Designing a minibinder for a streptococcal DUF4325 domain-containing protein

Target sequence: MKRIELEFEDKTLIGLYGRSFGINVFDKQVKNEAKDESKVILVFPRYIETVGSSFAQGLLSEDLERFGYEYVRNKYQIVSETKGFEKQFWRGFVNE

Starting binder: SEERREELIRIIRELRPILKRLIEELKRRAKKKGRKENYKFEVQFPDDYENGSEEELEDIVNDMFQYLQFLLRKLAEQ

Structure prediction before any mutation:
Amino acid sequence: MKRIELEFEDKTLIGLYGRSFGINVFDKQVKNEAKDESKVILVFPRYIETVGSSFAQGLLSEDLERFGYEYVRNKYQIVSETKGFEKQFWRGFVNE
Amino acid sequence: SEERREELIRIIRELRPILKRLIEELKRRAKKKGRKENYKFEVQFPDDYENGSEEELEDIVNDMFQYLQFLLRKLAEQ
């Protein structure tokens, strides 16, 4: 099980929105660390209080396209001190 | 369809000033309390959205409504 503590250059950033932003974060901070792992914990910093569905889909899009929803849902765990953040992260995922 | 693209662009045009106004109010309240500015609208929603595909515009509109819901909740908590 691999724990990845996500970081963002701008500590005043409060929300994560945009599909391409999600893709970029995966490529830079997650892809290599998660490559051979069956379980990955993604830890979001306290200053991030909101996340959009497009960002979340972009972040996990490579694995979602290759292996499908059930794989992604089982591999990645979302951790945040913000109440309801995990629910926000997953709300836009559909099994398609 | 180009009709759907134009509709989405219209929605974005209407939402952008609303979001900006809410962000400015939150910044104003934070500054009065001696807190750092924590809101970056233009980085999250760039001005060149009109060049986007229908799918990209759908993403932007959905994101804007989700962000609107968050901003309104933050204001209510003040």

All structures and binding outcomes here are computed predictions, not measurements.

1. Problem: Is Q44L+E55A predicted to hold the target more firmly than the template (the best design so far, here the starting binder)? Solution: Yes, more firmly, and it becomes the template. In the binder's loop, Gln44 rests against the target's Leu13, whereas Leu44 only grazes Leu13 and Gly15. Position 55, in the binder's second helix, makes no lasting contact either way, so the contacts do not explain the gain.

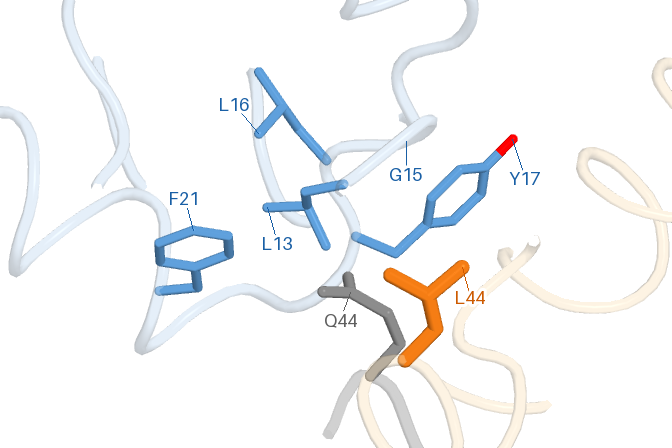
Q44L beside the target's Leu13, Gly15 and Tyr17, with the old side chain gray, the new one orange and target residues blue. Here and below, any dashes link polar atoms that lie close in one sampled model; some don't hold up in repeat predictions, and the text doesn't count them.

2. Problem: What happens to binding in the D59W+N62H+D63I variant? Solution: It likely drops sharply, and no reliable binding arrangement emerges. In the template's second helix, Asp59 forms a salt bridge with the target's Arg19, while Asp63 lies against Tyr17 and hydrogen-bonds to the Gly18 backbone and Ser54. Asn62 merely brushes the target's Ser53. Hydrophobic replacements for the aspartates cannot reproduce those polar bonds, a plausible cause.

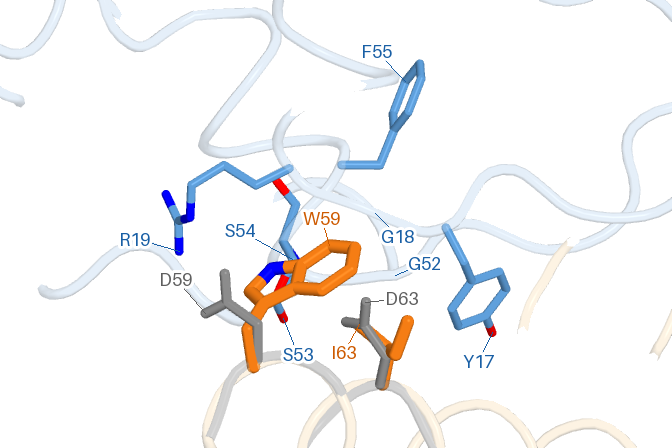
D59W and D63I overlaid on the template's pose, near the target's Tyr17, Gly18, Arg19 and Ser54.

3. Problem: What does V43K+D63E do to binding? Solution: Nothing notable; predicted binding holds steady, and the template stays. Binder loop position 43 has no lasting contact before or after. Glu63 keeps the carboxylate, still meeting the target's Tyr17 and the Gly18 and Ser54 backbones, and also reaches Gly52 and the Phe55 backbone. The binder's Asp59 and Asn62 gain hydrogen bonds to the target's Ser54 and Ser53, respectively, without net benefit.

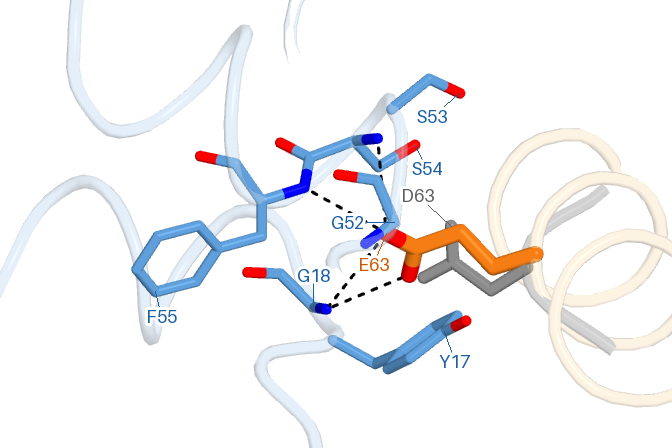
D63E among the target's Tyr17, Gly18, Gly52, Ser54 and Phe55.

4. Problem: If the budget covers only variants expected to improve binding, does D59Q+Q66N qualify? Solution: It doesn't; predicted binding plunges, leaving the binder's placement uncertain. Gln59 lacks the charge that pairs with the target's Arg19. In the same helix, Gln66 hydrogen-bonds to the backbone and side chain of the target's Ser53 and leans on Arg91, and the shorter asparagine may not reach them.

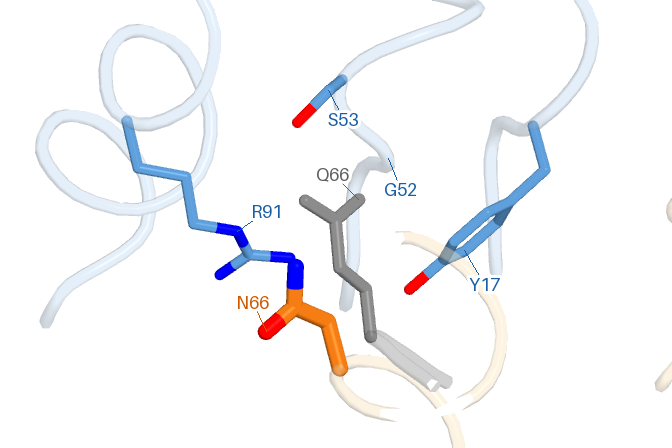
Q66N near the target's Ser53 and Arg91.

5. Problem: Should Y67E+F70P bind more firmly than the template? Solution: No, far less firmly, with no dependable modelled complex. The binder's Tyr67 sits against the target's Tyr17, and Phe70 covers Ile14, Glu49 and Thr50. Both rings are removed, and proline may also disrupt the second helix.

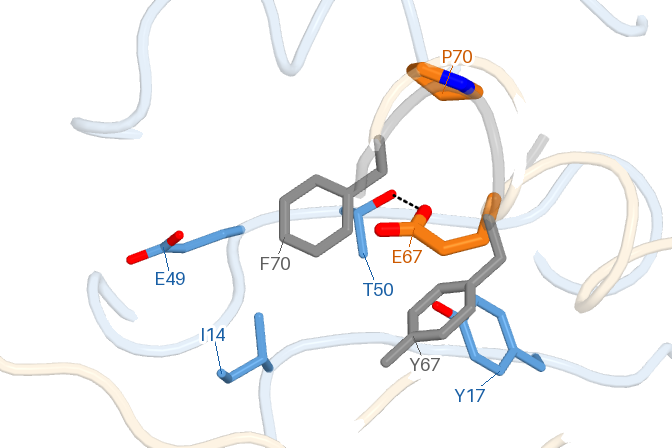
Y67E and F70P facing the target's Ile14, Tyr17, Glu49 and Thr50.

6. Problem: What happens to binding with K36Y+A55E+Q66R? Solution: It likely falls steeply, and the model cannot settle on a placement. The binder's Lys36 and Ala55 have no lasting target contacts, and Glu55 simply restores the starting residue. Suspicion falls on Arg66, which replaces the amide bonded to the target's Ser53 and could repel Arg91.

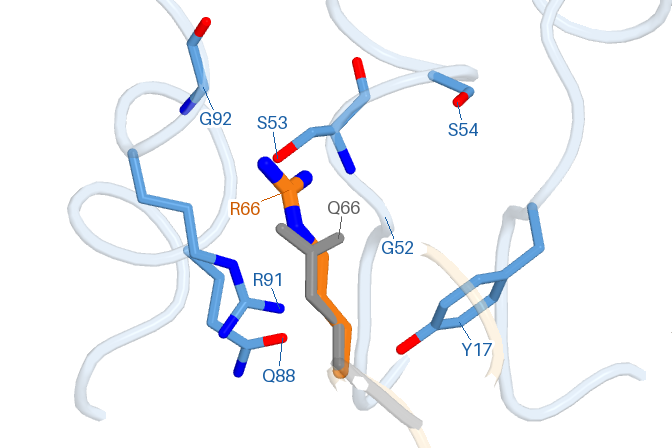
Q66R overlaid on the template's pose, near the target's Ser53 and Arg91.

7. Problem: What does K40G+F45Y+F70L do to binding? Solution: It greatly weakens predicted binding, and no trustworthy pose results. Glycine removes the salt bridge from the binder's loop residue Lys40 to the target's Asp10. Tyr45 adds a hydroxyl to a ring lying against the target's Tyr17, and Leu70 offers less surface to Ile14 and Thr50. Any of these could contribute.

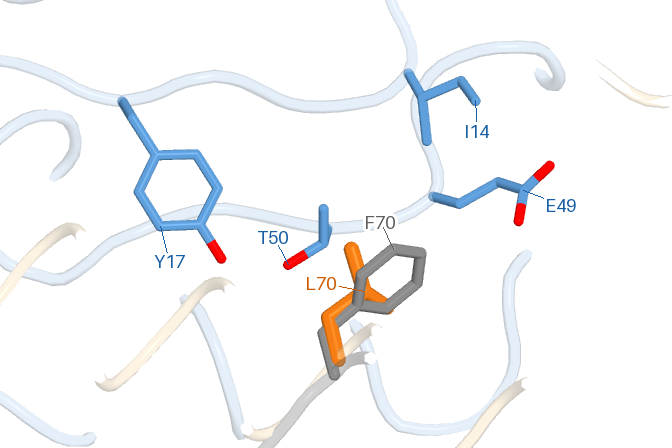
F70L overlaid on the template's pose, beside the target's Ile14, Glu49 and Thr50.

8. Problem: Does K40I+Y67R+F70W earn a place on a shortlist of predicted improvements? Solution: It doesn't; expected binding drops sharply, with the docking unresolved. Ile40 cannot pair with the target's Asp10, Arg67 puts a charge where a ring meets Tyr17, and Trp70 may be too bulky for the surface around Ile14 and Thr50.

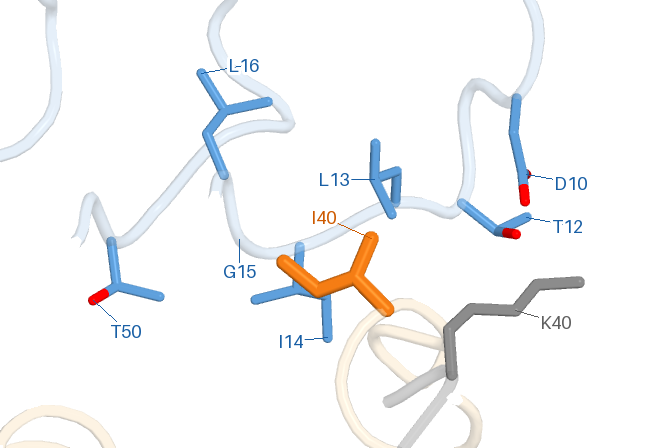
K40I overlaid on the template's pose, near the target's Asp10, Thr12 and Leu13.

9. Problem: Is the target expected to be held more tightly by K40H+Y67T? Solution: No, much less tightly, and the binder shifts. His40 rests on the target's Leu13 instead of pairing with Asp10. Thr67 still touches the target's Tyr17, but the binder's Phe45 no longer does. The lost salt bridge and reduced aromatic packing may both matter.

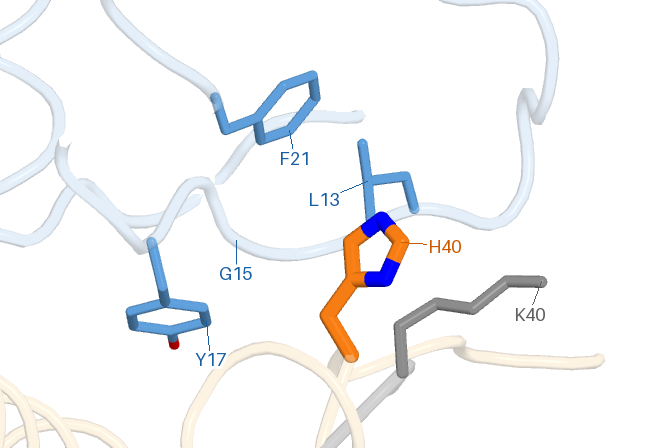
K40H near the target's Leu13 and Tyr17, with the old binder overlaid on the new pose.

10. Problem: What happens to binding in the N38I+F70M+R73Q variant? Solution: It likely goes down a long way. In the loop, Ile38 settles against the target's Thr12, which Asn38 only skims, while Gln73 gives up Arg73's faint contact with the target's Gln88. Met70 keeps the target's Thr50 but loses Ile14 and Glu49, and the binder's Lys74 loses its salt bridge to Glu49. A flexible chain seems a poor substitute for the flat ring.

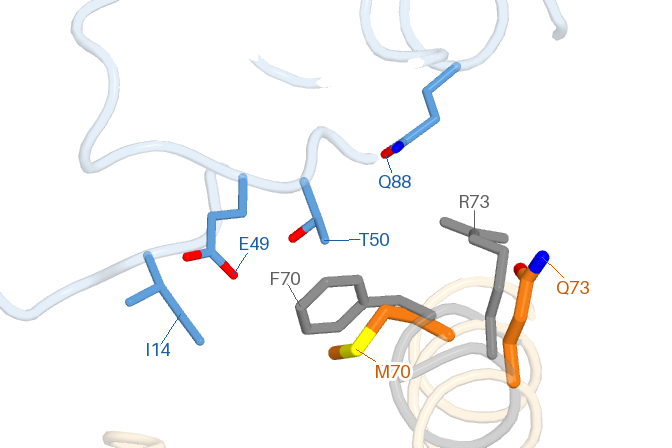
F70M and R73Q near the target's Ile14, Glu49, Thr50 and Gln88.

11. Problem: What does F45W+D63E do to binding? Solution: It severely weakens predicted binding, with no credible arrangement found. The template's Phe45 and Asp63 both touch the target's Tyr17. Since Glu63 is tolerated in variant 3, the larger Trp45 is the likelier cause, perhaps through crowding, although the combination could be responsible.

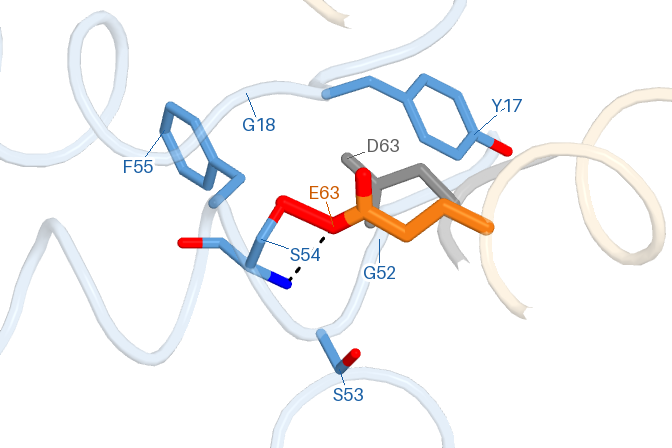
D63E beside the target's Tyr17, Gly18 and Ser54.

12. Problem: With funds only for predicted gains, does Y39F+D59N+Q66L qualify? Solution: It doesn't; modelled binding falls heavily, and the pose is undetermined. Phe39 retains the loop ring that meets the target's Ile14. Asn59, however, loses the charge facing Arg19, and the Leu66 side chain cannot hydrogen-bond to Ser53, making these the more plausible causes.

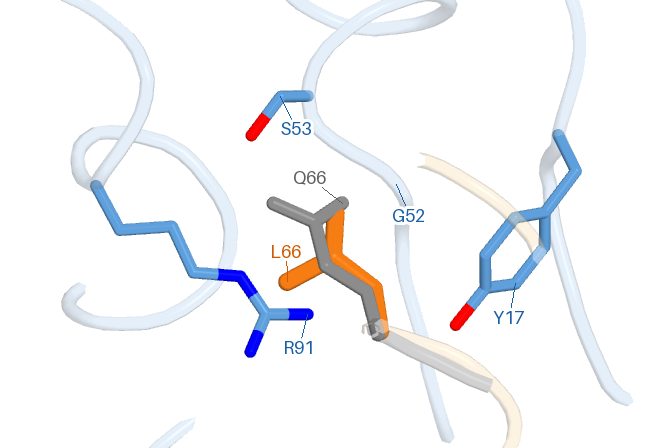
Q66L overlaid on the template's pose, near the target's Ser53 and Arg91.

13. Problem: Should K40S+D59N+F70H grip the target more firmly? Solution: No, predicted binding is far weaker, and the binder cannot be placed reliably. Ser40 and Asn59 lack the charges for salt bridges to the target's Asp10 and Arg19, while His70 brings a smaller, more polar ring to Ile14. Their effects cannot be separated.

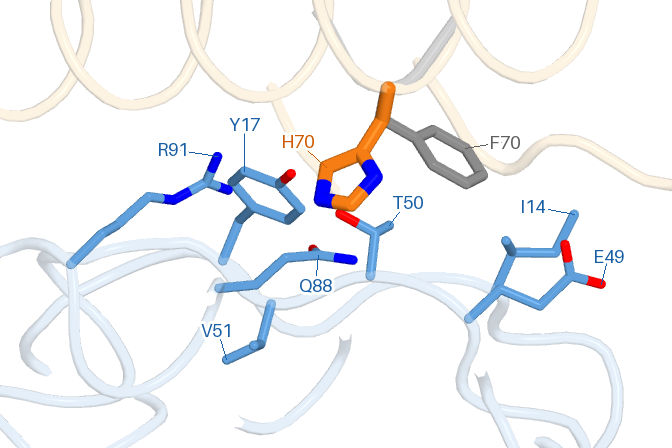
F70H overlaid on the template's pose, beside the target's Ile14, Glu49 and Thr50.

14. Problem: What happens to binding with R28E+Y39I+Y67F? Solution: It likely goes up, and this variant becomes the template. Position 28, in the first helix, has no lasting target contact either way. Ile39 keeps the contact with the target's Ile14, and Phe67 keeps Tyr17, so neither tyrosine hydroxyl appears necessary. The binder's Lys40 and Asp59 gain hydrogen bonds to the target's Thr12 and Ser54, respectively, and Leu44 settles against Gly15. The fit may be snugger, but no single mutation can be credited.

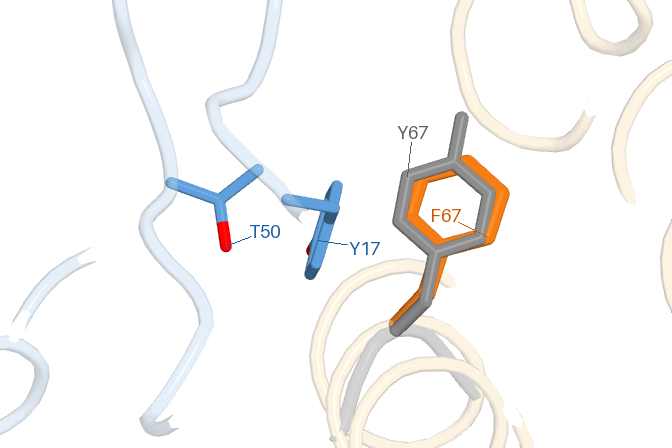
Y67F beside the target's Tyr17 and Thr50.

15. Problem: What does D59Q+D63I do to binding? Solution: It weakens predicted binding drastically, leaving no convincing complex. Gln59 cannot form the salt bridge to the target's Arg19, and the Ile63 side chain cannot hydrogen-bond to Gly18 or Ser54. As in variant 2, losing both carboxylates is the probable reason.

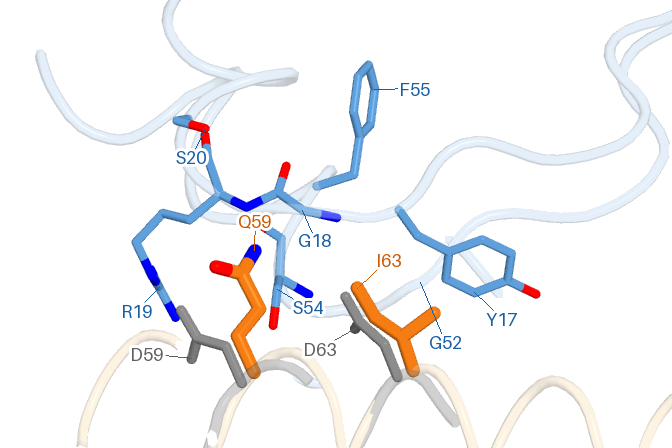
D59Q and D63I overlaid on the template's pose, near the target's Gly18, Arg19 and Ser54.

16. Problem: Does I39V+L44K+D63E qualify for a budget reserved for predicted improvements? Solution: It doesn't; expected binding drops steeply, with no clear placement. Val39 shortens the side chain against the target's Ile14, and Lys44 introduces a charge where leucine rests on Gly15 and Tyr17. These loop mutations may be responsible, but Glu63, tolerated only in variant 3, cannot be cleared.

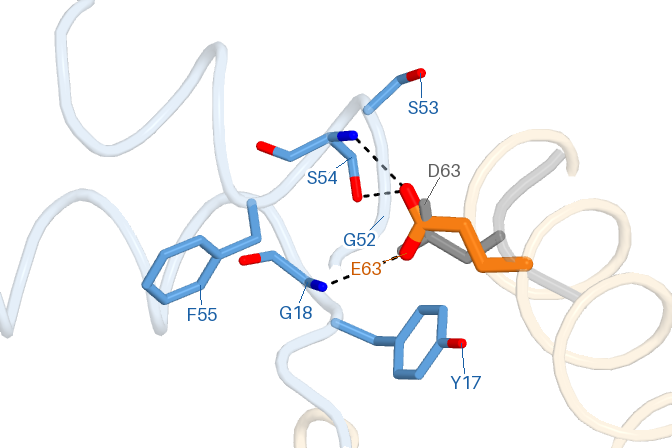
D63E near the target's Tyr17, Gly18, Ser54 and Phe55.

The best design is variant 14, carrying R28E+Y39I+Q44L+E55A+Y67F. It is predicted to bind far better than the starting binder, through a confidently modelled interface.

Final binder: SEERREELIRIIRELRPILKRLIEELKERAKKKGRKENIKFEVLFPDDYENGSEAELEDIVNDMFQFLQFLLRKLAEQ

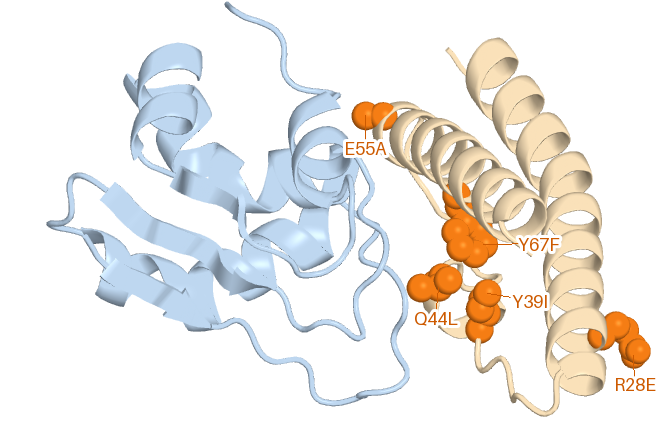
The whole final complex, with the target pale blue, the binder pale orange and side chains that differ from the start as orange spheres.

For this target, the predictions favor a polar anchor on the binder's second helix: Asp59 against the target's Arg19 and Ser54, a carboxylate at 63 for Gly18 and Ser54, and Gln66 for Ser53 and Arg91. They also favor hydrophobic packing, with the binder's Leu44, Phe45 and Phe67 around the target's Tyr17, Ile39 on Ile14, and Phe70 across Ile14, Glu49 and Thr50. At the edges, the binder's Lys40, Gln69 and Lys74 meet the target's Thr12, Arg91 and Glu49, respectively.

The predictions argue against removing either carboxylate, replacing Lys40, Gln66 or Phe70, enlarging Phe45, or putting a charged or small polar residue at 67. Because every variant combines mutations, these preferences for individual positions remain inferences.